Mutations in a minibinder against endoribonuclease L-PSP

The target was endoribonuclease L-PSP from Alphaproteobacteria.

Target sequence: MISAQRRSIEVEGFDHGLQPIPAASRVGGLVISGGIYGLDSETGKLPDDVATQTELMFQQFERIVAAAGASLGDIVRMTFYLKDPAARDHINRQWLGCFPDAASRPARHTLNYDGLPANMLVQCDFTAMVPE

Starting binder sequence: GLIAELRKLTPAELQDWYDKTKDSFAGEAYQDFLAEYRKARKKPGFSQAAAIEQFLQDLGKALEQ

Folding the sequences together gives this model.
């Protein structure tokens, strides 16, 4: 019998700078992400505007989901943290693209949060359950 | 001074300091460092400690103006 071990999930072009935090972690079918933000993988920088940060954040989200061996259909919950309240409309547009079926959307929490570091305007995380 | 204090920090603590700084020059300098760090760490022989030390030296020179 082979037991499931906790595995750190990493993707090229995304990281938490000098913090020793993986993009996500997986044990069995359970995947839980770290903080996901709009890092531009080509420049290695966080762009200044909220629309671009939100778009890139969702791109990183999808890359991390795929790297974990999951799909968008496996997402159970997402939480969004906003330093800039203008991000909500940008998030909703991306969210509806990812989860177009109203009968099959993840749980969601959206929070105003001034504590996001540096010039980060929006961040998210997710929990996924990958079926056997 | 500032550079001497930053030199005492672990890499995670240095990131924490940068995350909280409101100094736009220091913030931009650190973003430039992270962009180059992300490229450099892919190469054989990369040293995180050496890269951080180089950043601190460059920042110190820039602040002396």
């Amino acid at each position: 019998m082979i037991s499931a071990q906790r595995r750190s999930i990493e993707v090229e072009g995304f990281d938490h700078g000098l913090q020793p935090i993986p993009a996500a972690s997986r044990v069995g079918g359970l995947v839980i992400s770290g903080g996901i933000y709009g890092l531009d993988s080509e420049t290695g920088k966080l762009p200044d505007d909220v629309a671009t940060q939100t778009e890139l954040m969702f791109q990183q989200f999808e890359r991390i989901v795929a790297a974990a061996g999951a799909s968008l259909g496996d997402i159970v919950r997402m939480t969004f943290y906003l330093k800039d309240p203008a991000a909500r409309d940008h998030i909703n547009r991306q969210w509806l693209g990812c989860f177009p079926d109203a009968a099959s959307r993840p749980a969601r929490h959206t929070l105003n949060y001034d504590g996001l570091p540096a010039n980060m305007l929006v961040q998210c995380d997710f929990t996924a359950m990958v079926p056997e | 001074g500032l550079i001497a204090e930053l030199r005492k920090l672990t890499p995670a603590e240095l990131q924490d300091w940068y995350d909280k700084t409101k100094d736009s020059f220091a913030g931009e300098a650190y973003q430039d460092f992270l962009a180059e760090y992300r490229k450099a760490r892919k190469k054989p022989g990369f040293s995180q400690a050496a890269a951080i030390e180089q950043f601190l030296q460059d920042l110190g020179k820039a602040l002396e103006q």

All structures and binding effects described here were predicted by computation, and none was measured in a laboratory.

1. The starting binder served as the parent sequence for Leu14Ile/Gln15Met/Asp19Tyr, all in helix 2. Leu14 had grazed target Leu18, while Gln15 lay along target Gly17 to Gln19 and hydrogen-bonded to the Leu18 backbone. Asp19 had rested on target Pro117, with a backbone-to-backbone hydrogen bond to Ala118. The design was predicted to bind far worse and was dropped. It could not be placed reliably on the target, so the damage could not be traced to one mutation.

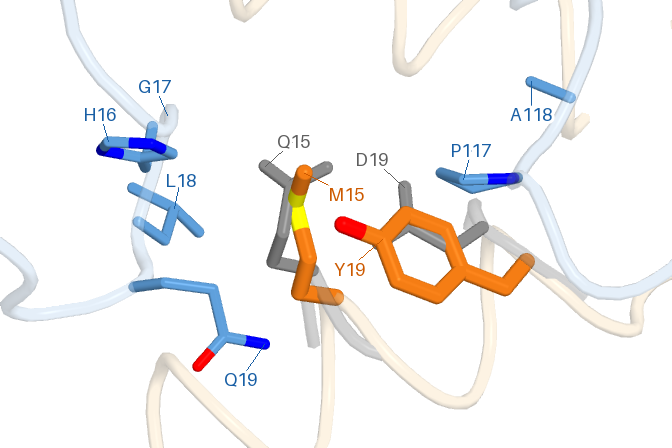
Gln15Met and Asp19Tyr near target Leu18, Gln19, Pro117 and Ala118, with old side chains in gray, new ones in orange and target residues in blue. In every panel, a dashed line is a polar contact in that particular model; the text goes by what most predictions agree on, which may be fewer bonds.

2. Pro11Arg/Leu14Val/Ile52Lys changed the surroundings of target Leu18, which had sat against binder Pro11 in helix 2 and Ile52 in helix 4, with Leu14 at the fringe. Predicted binding was much weaker, and the parent sequence was kept. No dependable complex emerged, but placing positive charges around a leucine plausibly spoiled a hydrophobic contact.

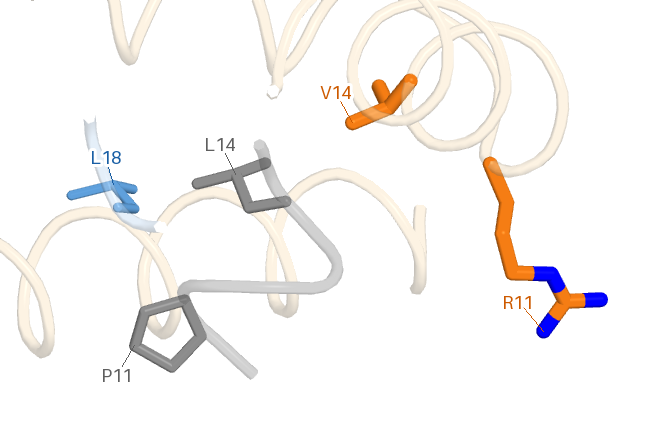
Pro11Arg and Leu14Val beside target Leu18, with the variant laid onto the parent's pose.

3. Asp16Leu/Leu34Ile/Arg38Tyr spanned helices 2 and 3. Asp16 had brushed target Gln19, and Leu34 had covered target Gly17. Arg38 had lain against target Asp15, Leu39 and Gly44, forming a salt bridge with Asp15 and hydrogen bonds to the target's Tyr37 and Gly44 backbone. The design was predicted to bind far worse and was discarded. Its binding mode was uncertain, though the arginine was a likely loss, since tyrosine cannot supply its charge.

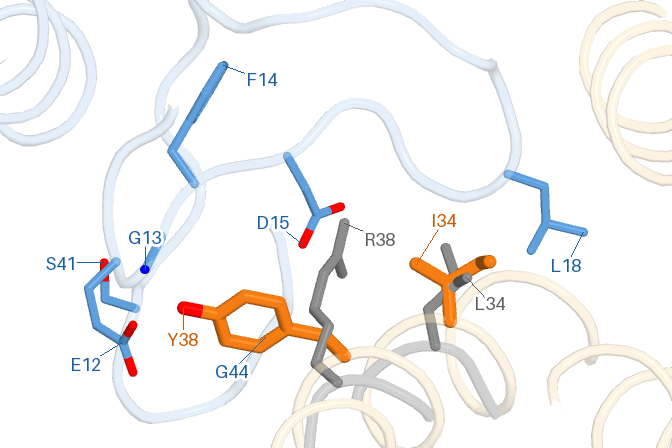
Arg38Tyr and Leu34Ile with target residues including Asp15, Leu18 and Gly44.

4. Gln31Arg/Arg38Val/Arg41Thr lay within helix 3. Gln31 had lightly touched target Lys45, Leu46 and Asn119, while Arg38 and Arg41 had both paired with target Asp15. Predicted binding was far weaker, leaving the parent sequence in place. There was no trustworthy pose to inspect, but short, neutral replacements would presumably have left that carboxylate without a partner.

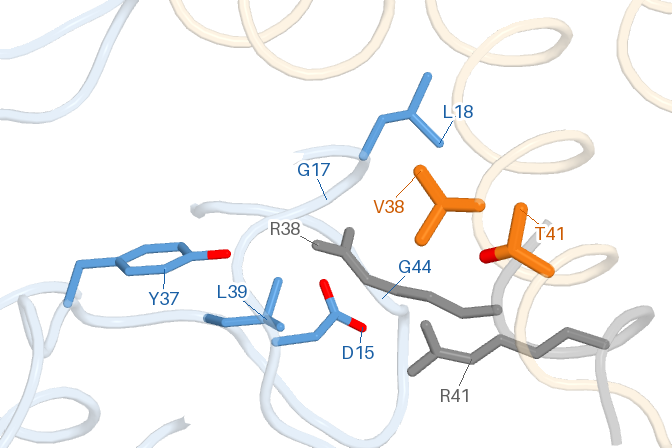
Arg38Val and Arg41Thr superimposed on the parent's pose, near target Asp15, Tyr37, Leu39 and Gly44.

5. Gly27Leu added a side chain at a helix 3 position that had made no consistent contact with the target. The design was predicted to bind better and became the parent sequence. Leu27 settled against target Ala118, and binder Gln31 gained a hydrogen bond to target Asn119, although binder Arg38 lost its bond to target Tyr37 and its packing against Gly44. The new nonpolar contact probably helped, and leucine may also have steadied the helix, which glycine tends to loosen.

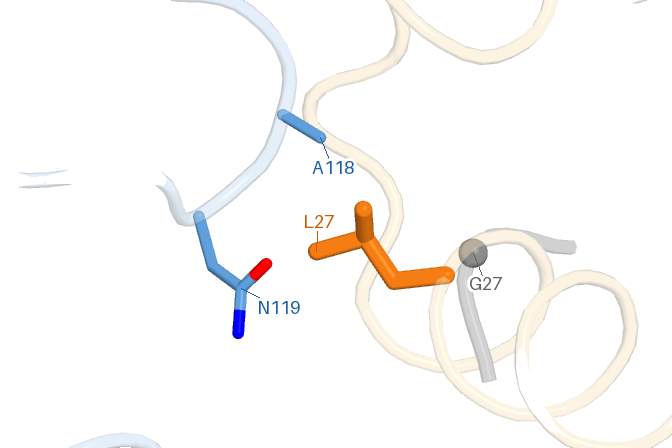
Gly27Leu beside target Ala118 and Asn119.

6. Asp32Arg reversed the charge of a helix 3 residue that had formed a salt bridge with target Lys45. Predicted binding was weaker, so Asp32 stayed. Arg32 found no lasting partner, and binder Arg38 regained its hydrogen bond to target Tyr37 but packed less against target Asp15. The simplest reading was that an attraction to the lysine had been replaced by repulsion.

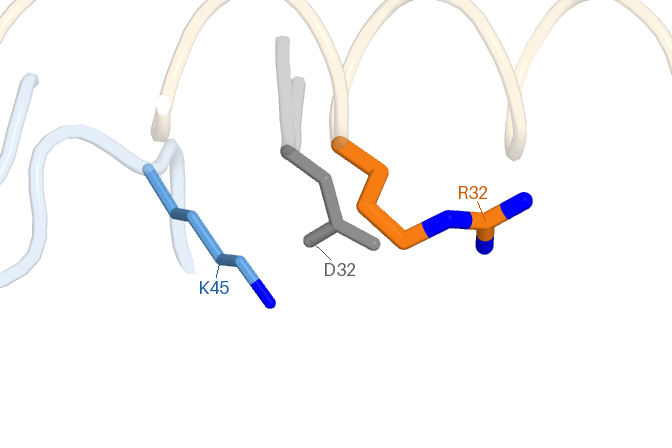
Asp32Arg opposite target Lys45.

7. Asp16Ile/Gln31Glu/Asp32Ala altered a set of polar contacts. In the parent sequence, Asp16 hydrogen-bonded to target Gln19, Gln31 bonded to target Asn119 and the Leu46 backbone, and Asp32 paired with target Lys45. This design was predicted to bind worse and was set aside. Ile16 only skimmed Gln19, and Ala32 lost the salt bridge. Glu31 kept the Leu46 bond but not the one to Asn119, and it leaned on Lys45 without forming an ion pair. An acid at position 31 thus seemed no substitute for one at 32, although the lost hydrogen bonds could also have contributed.

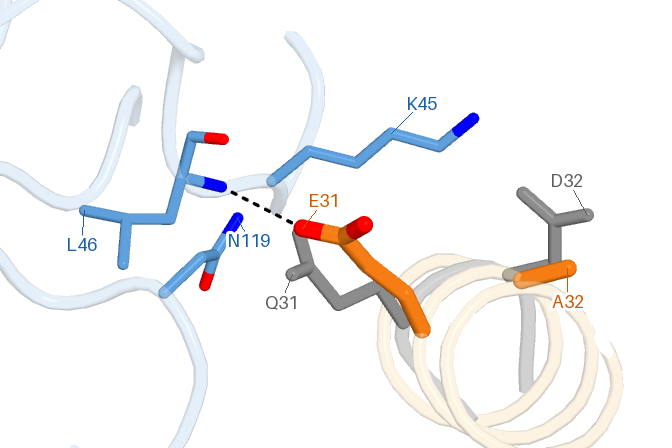
Gln31Glu and Asp32Ala with target Lys45, Leu46 and Asn119.

8. Asp16Asn/Lys20Phe/Tyr30Phe came next. In helix 2, Asp16 had bonded to target Gln19 and Lys20 had lacked a regular partner, while Tyr30 in helix 3 had just reached target Leu18. Predicted binding was stronger, and all three mutations were carried forward. Asn16 preserved the hydrogen bond, Phe20 grazed target Gly115, and Phe30 pressed against Leu18. Binder Arg38 recovered its bond to target Tyr37 and its packing against Gly44, while binder Gln15 eased off target Gly17. Removing the tyrosine hydroxyl may have given Leu18 a more hydrophobic seat, but no mutation was tested alone.

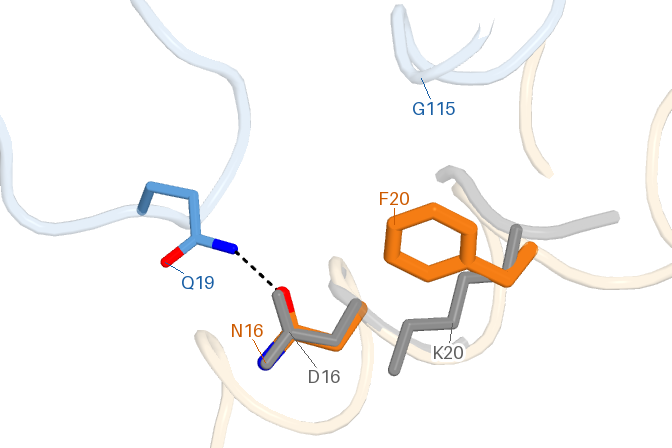
Asp16Asn and Lys20Phe with target Gln19 and Gly115.

9. Gly1Asp/Tyr18Phe/Gln48Glu involved scattered binder positions. The N-terminal Gly1 had no stable target contact, Tyr18 in helix 2 had rested on target Ala118, and Gln48 in helix 4 had brushed target Leu18. The design was predicted to bind far better and became the parent sequence. Yet neither Asp1 nor Phe18 engaged the target consistently, and Glu48 remained marginal. Binder Gln15 gained a hydrogen bond to the target's His16 backbone and shifted its packing from Gln19 to Gly17. Binder Asn16 lost its bond to target Gln19, and binder Leu34 came off target Leu18. These contacts did not readily explain so large a gain.

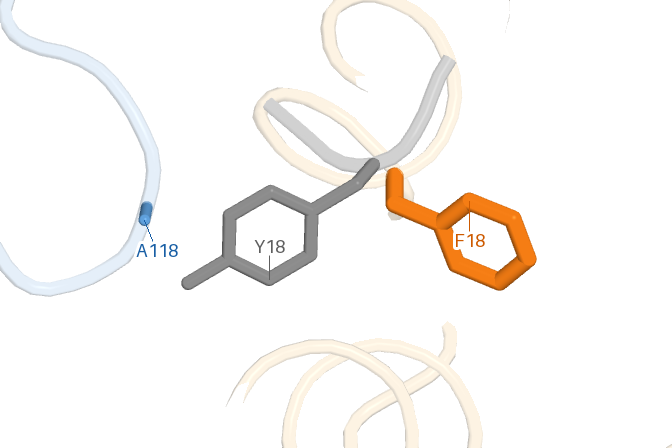
Tyr18Phe near target Ala118.

10. Gln15Met/Asp19Tyr/Arg38Met replaced polar side chains with more hydrophobic ones. Gln15 had bonded to the backbone of target His16 and Leu18, Asp19 had met target Pro117 and Ala118, and Arg38 had linked target Asp15, Tyr37 and Gly44. Predicted binding was far weaker, and the design was dropped. Met15 lay along target His16 to Gln19 without hydrogen bonds, Tyr19 kept the backbone bond to Ala118, and Met38 merely touched target Gly13 and Asp15. Nonpolar packing apparently could not repay the lost hydrogen bonds and salt bridge.

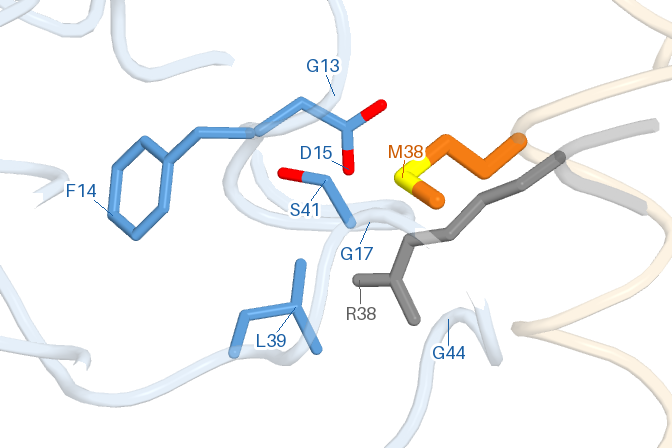
Arg38Met among target residues including Gly13, Asp15, Leu39 and Gly44.

11. Asp19Pro/Asp32Tyr/Lys42Met changed the residue whose backbone bonded to target Ala118, along with the helix 3 partners of target Lys45 and Glu12. The design was predicted to bind much worse and was not kept. No convincing complex was obtained. Proline has no amide hydrogen and distorts helices, and the other mutations removed complementary charges, so any of them could have been responsible.

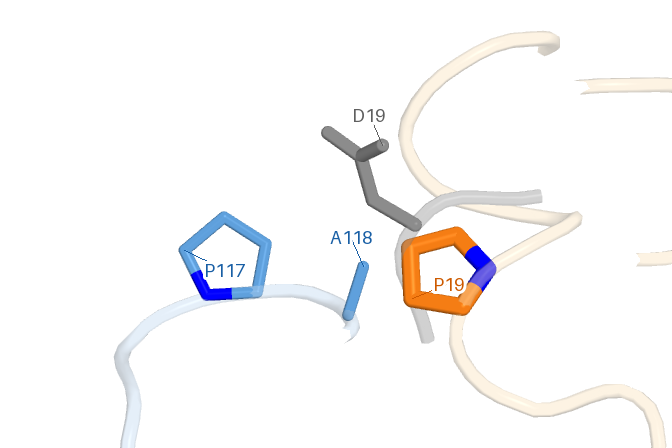
Asp19Pro beside target Pro117 and Ala118.

12. In Gln31Glu/Arg38Met/Arg41Trp, the glutamine had only skirted target Lys45 and Ala118, whereas both arginines had formed salt bridges with target Asp15. Predicted binding was far weaker, and the parent sequence stood. The binder's placement was unreliable, as in design 4, which had also removed both arginines. Larger neutral residues thus offered no rescue, suggesting that this site needed positive charge more than bulk.

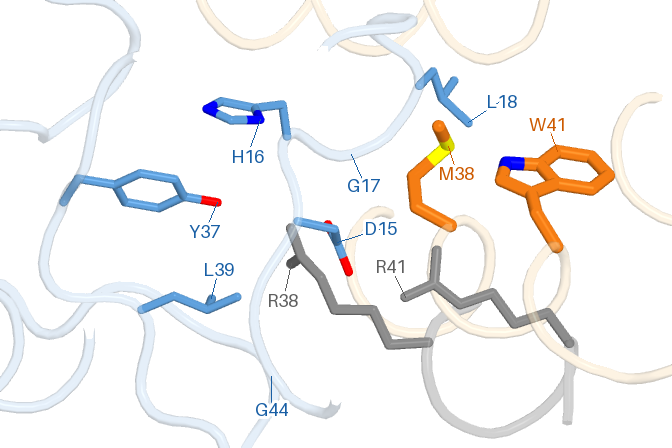
Arg38Met and Arg41Trp overlaid on the parent's pose, near target Asp15, Tyr37, Leu39 and Gly44.

13. Phe20Ile exchanged a helix 2 aromatic ring that, in the current parent sequence, lay against target Leu116 and Pro117. The design was predicted to bind worse, so Phe20 was retained. Ile20 made no persistent contact, although binder Asn16 regained its bond to target Gln19. Hydrophobicity alone seemed insufficient here, probably because the shorter, branched side chain lacked the reach and flat face of the ring.

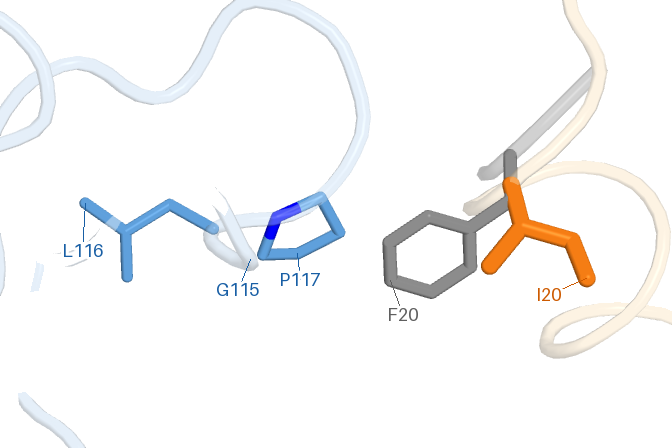
Phe20Ile with target Gly115, Leu116 and Pro117.

14. Phe20Gly/Lys42Arg/Glu48Gln removed the same ring from target Leu116 and Pro117 and added two conservative mutations. Lys42 had paired with target Glu12, and Glu48 had been at the edge of target Leu18. Predicted binding was weaker, and the parent sequence was unchanged. Gly20 lost the packing, Arg42 kept the salt bridge and lay against Glu12, and Gln48 stayed peripheral. Contacts regained by binder Asn16, Gln31 and Leu34 did not compensate. Given design 13, the missing ring was the likeliest cause.

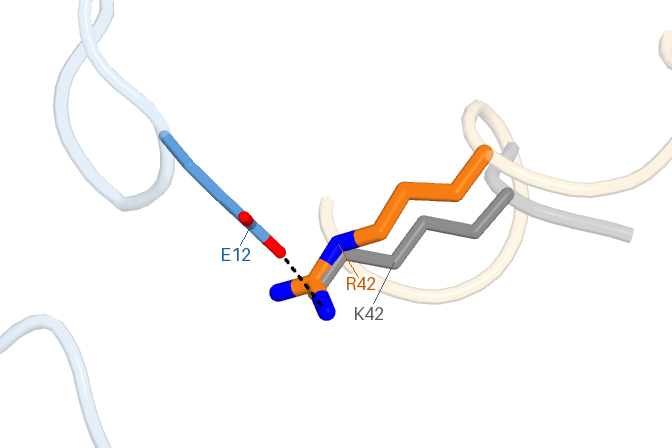
Lys42Arg opposite target Glu12.

15. Asp19Gln/Thr21Ile/Leu27Ala ran from helix 2 through the loop into helix 3. Asp19 had contacted target Pro117 and Ala118, Thr21 had no regular target partner, and Leu27 had covered Ala118. The design was predicted to bind far worse and was discarded. Gln19 in the binder kept the aspartate's contacts, while neither Ile21 nor Ala27 engaged the target. Losing the leucine probably mattered, in keeping with design 5, though the contacts alone did not account for the size of the drop.

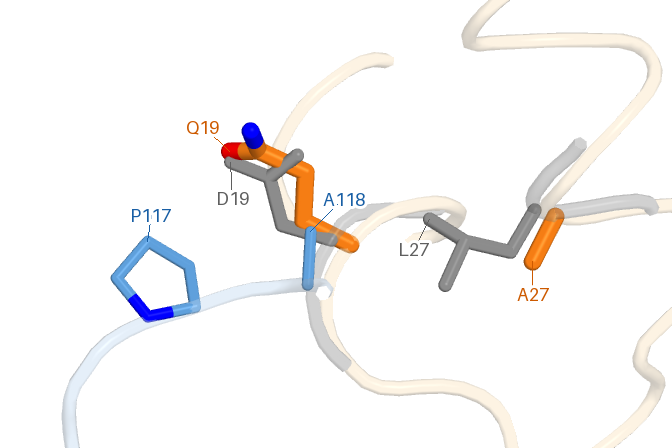
Asp19Gln and Leu27Ala near target Pro117 and Ala118.

16. Gln15Val/Asn16Tyr/Asp19Met lay along helix 2. Gln15 had bonded to the backbone of target His16 and Leu18, Asn16 had grazed target Gln19, and Asp19 had met target Pro117 and Ala118. Predicted binding was much weaker, and the mutations were not kept. Val15 touched Leu18 and Gln19 without hydrogen bonding, Tyr16 stayed marginal, and Met19 kept the backbone bond but moved its packing from Pro117 to Ala118. As in design 10, the target's exposed backbone probably needed the glutamine amide, though the mutation was not isolated.

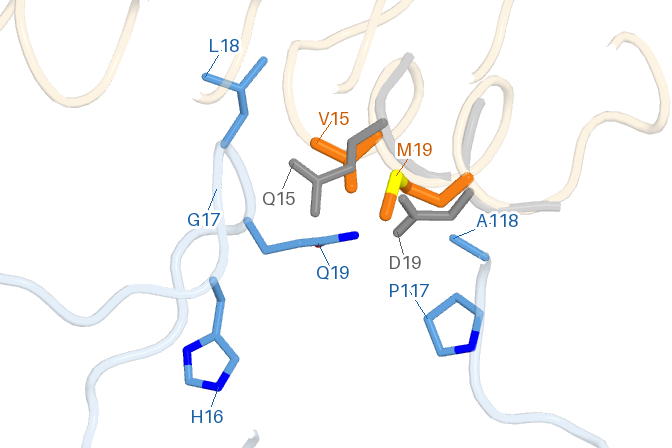
Gln15Val and Asp19Met with target His16 to Gln19, Pro117 and Ala118.

The best sequence overall was design 9, which carried Gly1Asp/Asp16Asn/Tyr18Phe/Lys20Phe/Gly27Leu/Tyr30Phe/Gln48Glu. It was predicted to bind far better than the starting binder, and its interface was modelled with confidence.

Final binder sequence: DLIAELRKLTPAELQNWFDFTKDSFALEAFQDFLAEYRKARKKPGFSEAAAIEQFLQDLGKALEQ

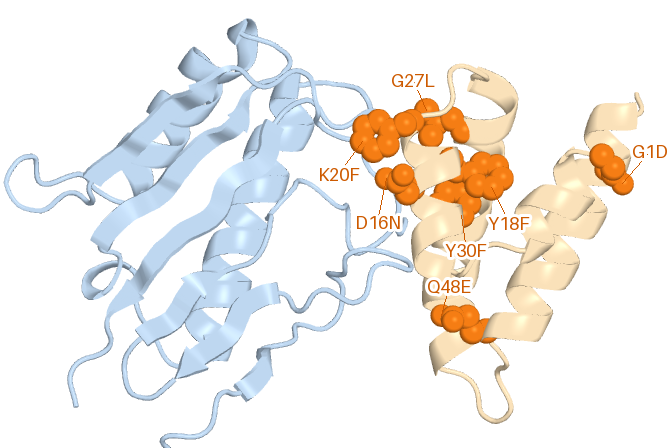
The whole final complex, with the target in pale blue, the binder in pale orange and side chains that differ from the start as orange spheres.

The predictions favored a binder whose helices 2 and 3 met the target's loops with matched charges and well-placed nonpolar groups. On the polar side, that meant Arg38 and Arg41 against target Asp15, an acid at position 32 against target Lys45, a basic residue at 42 near target Glu12, and Gln15 bonding to the backbone of target His16 and Leu18. Of these, only Asp32 was tested alone. On the nonpolar side, they favored an aromatic ring at position 20 over target Leu116 and Pro117 and a leucine at 27 against target Ala118, with binder Pro11, Phe30 and Tyr37 surrounding target Leu18.

The predictions disfavored neutral replacements for the arginines, hydrophobic replacements for Gln15, smaller side chains at 20 or 27, and positive charge beside target Lys45 or Leu18. Binder Asp19 also appeared worth keeping: its backbone bond survived several substitutions, yet every design that changed it, always alongside other mutations, was predicted to bind far worse.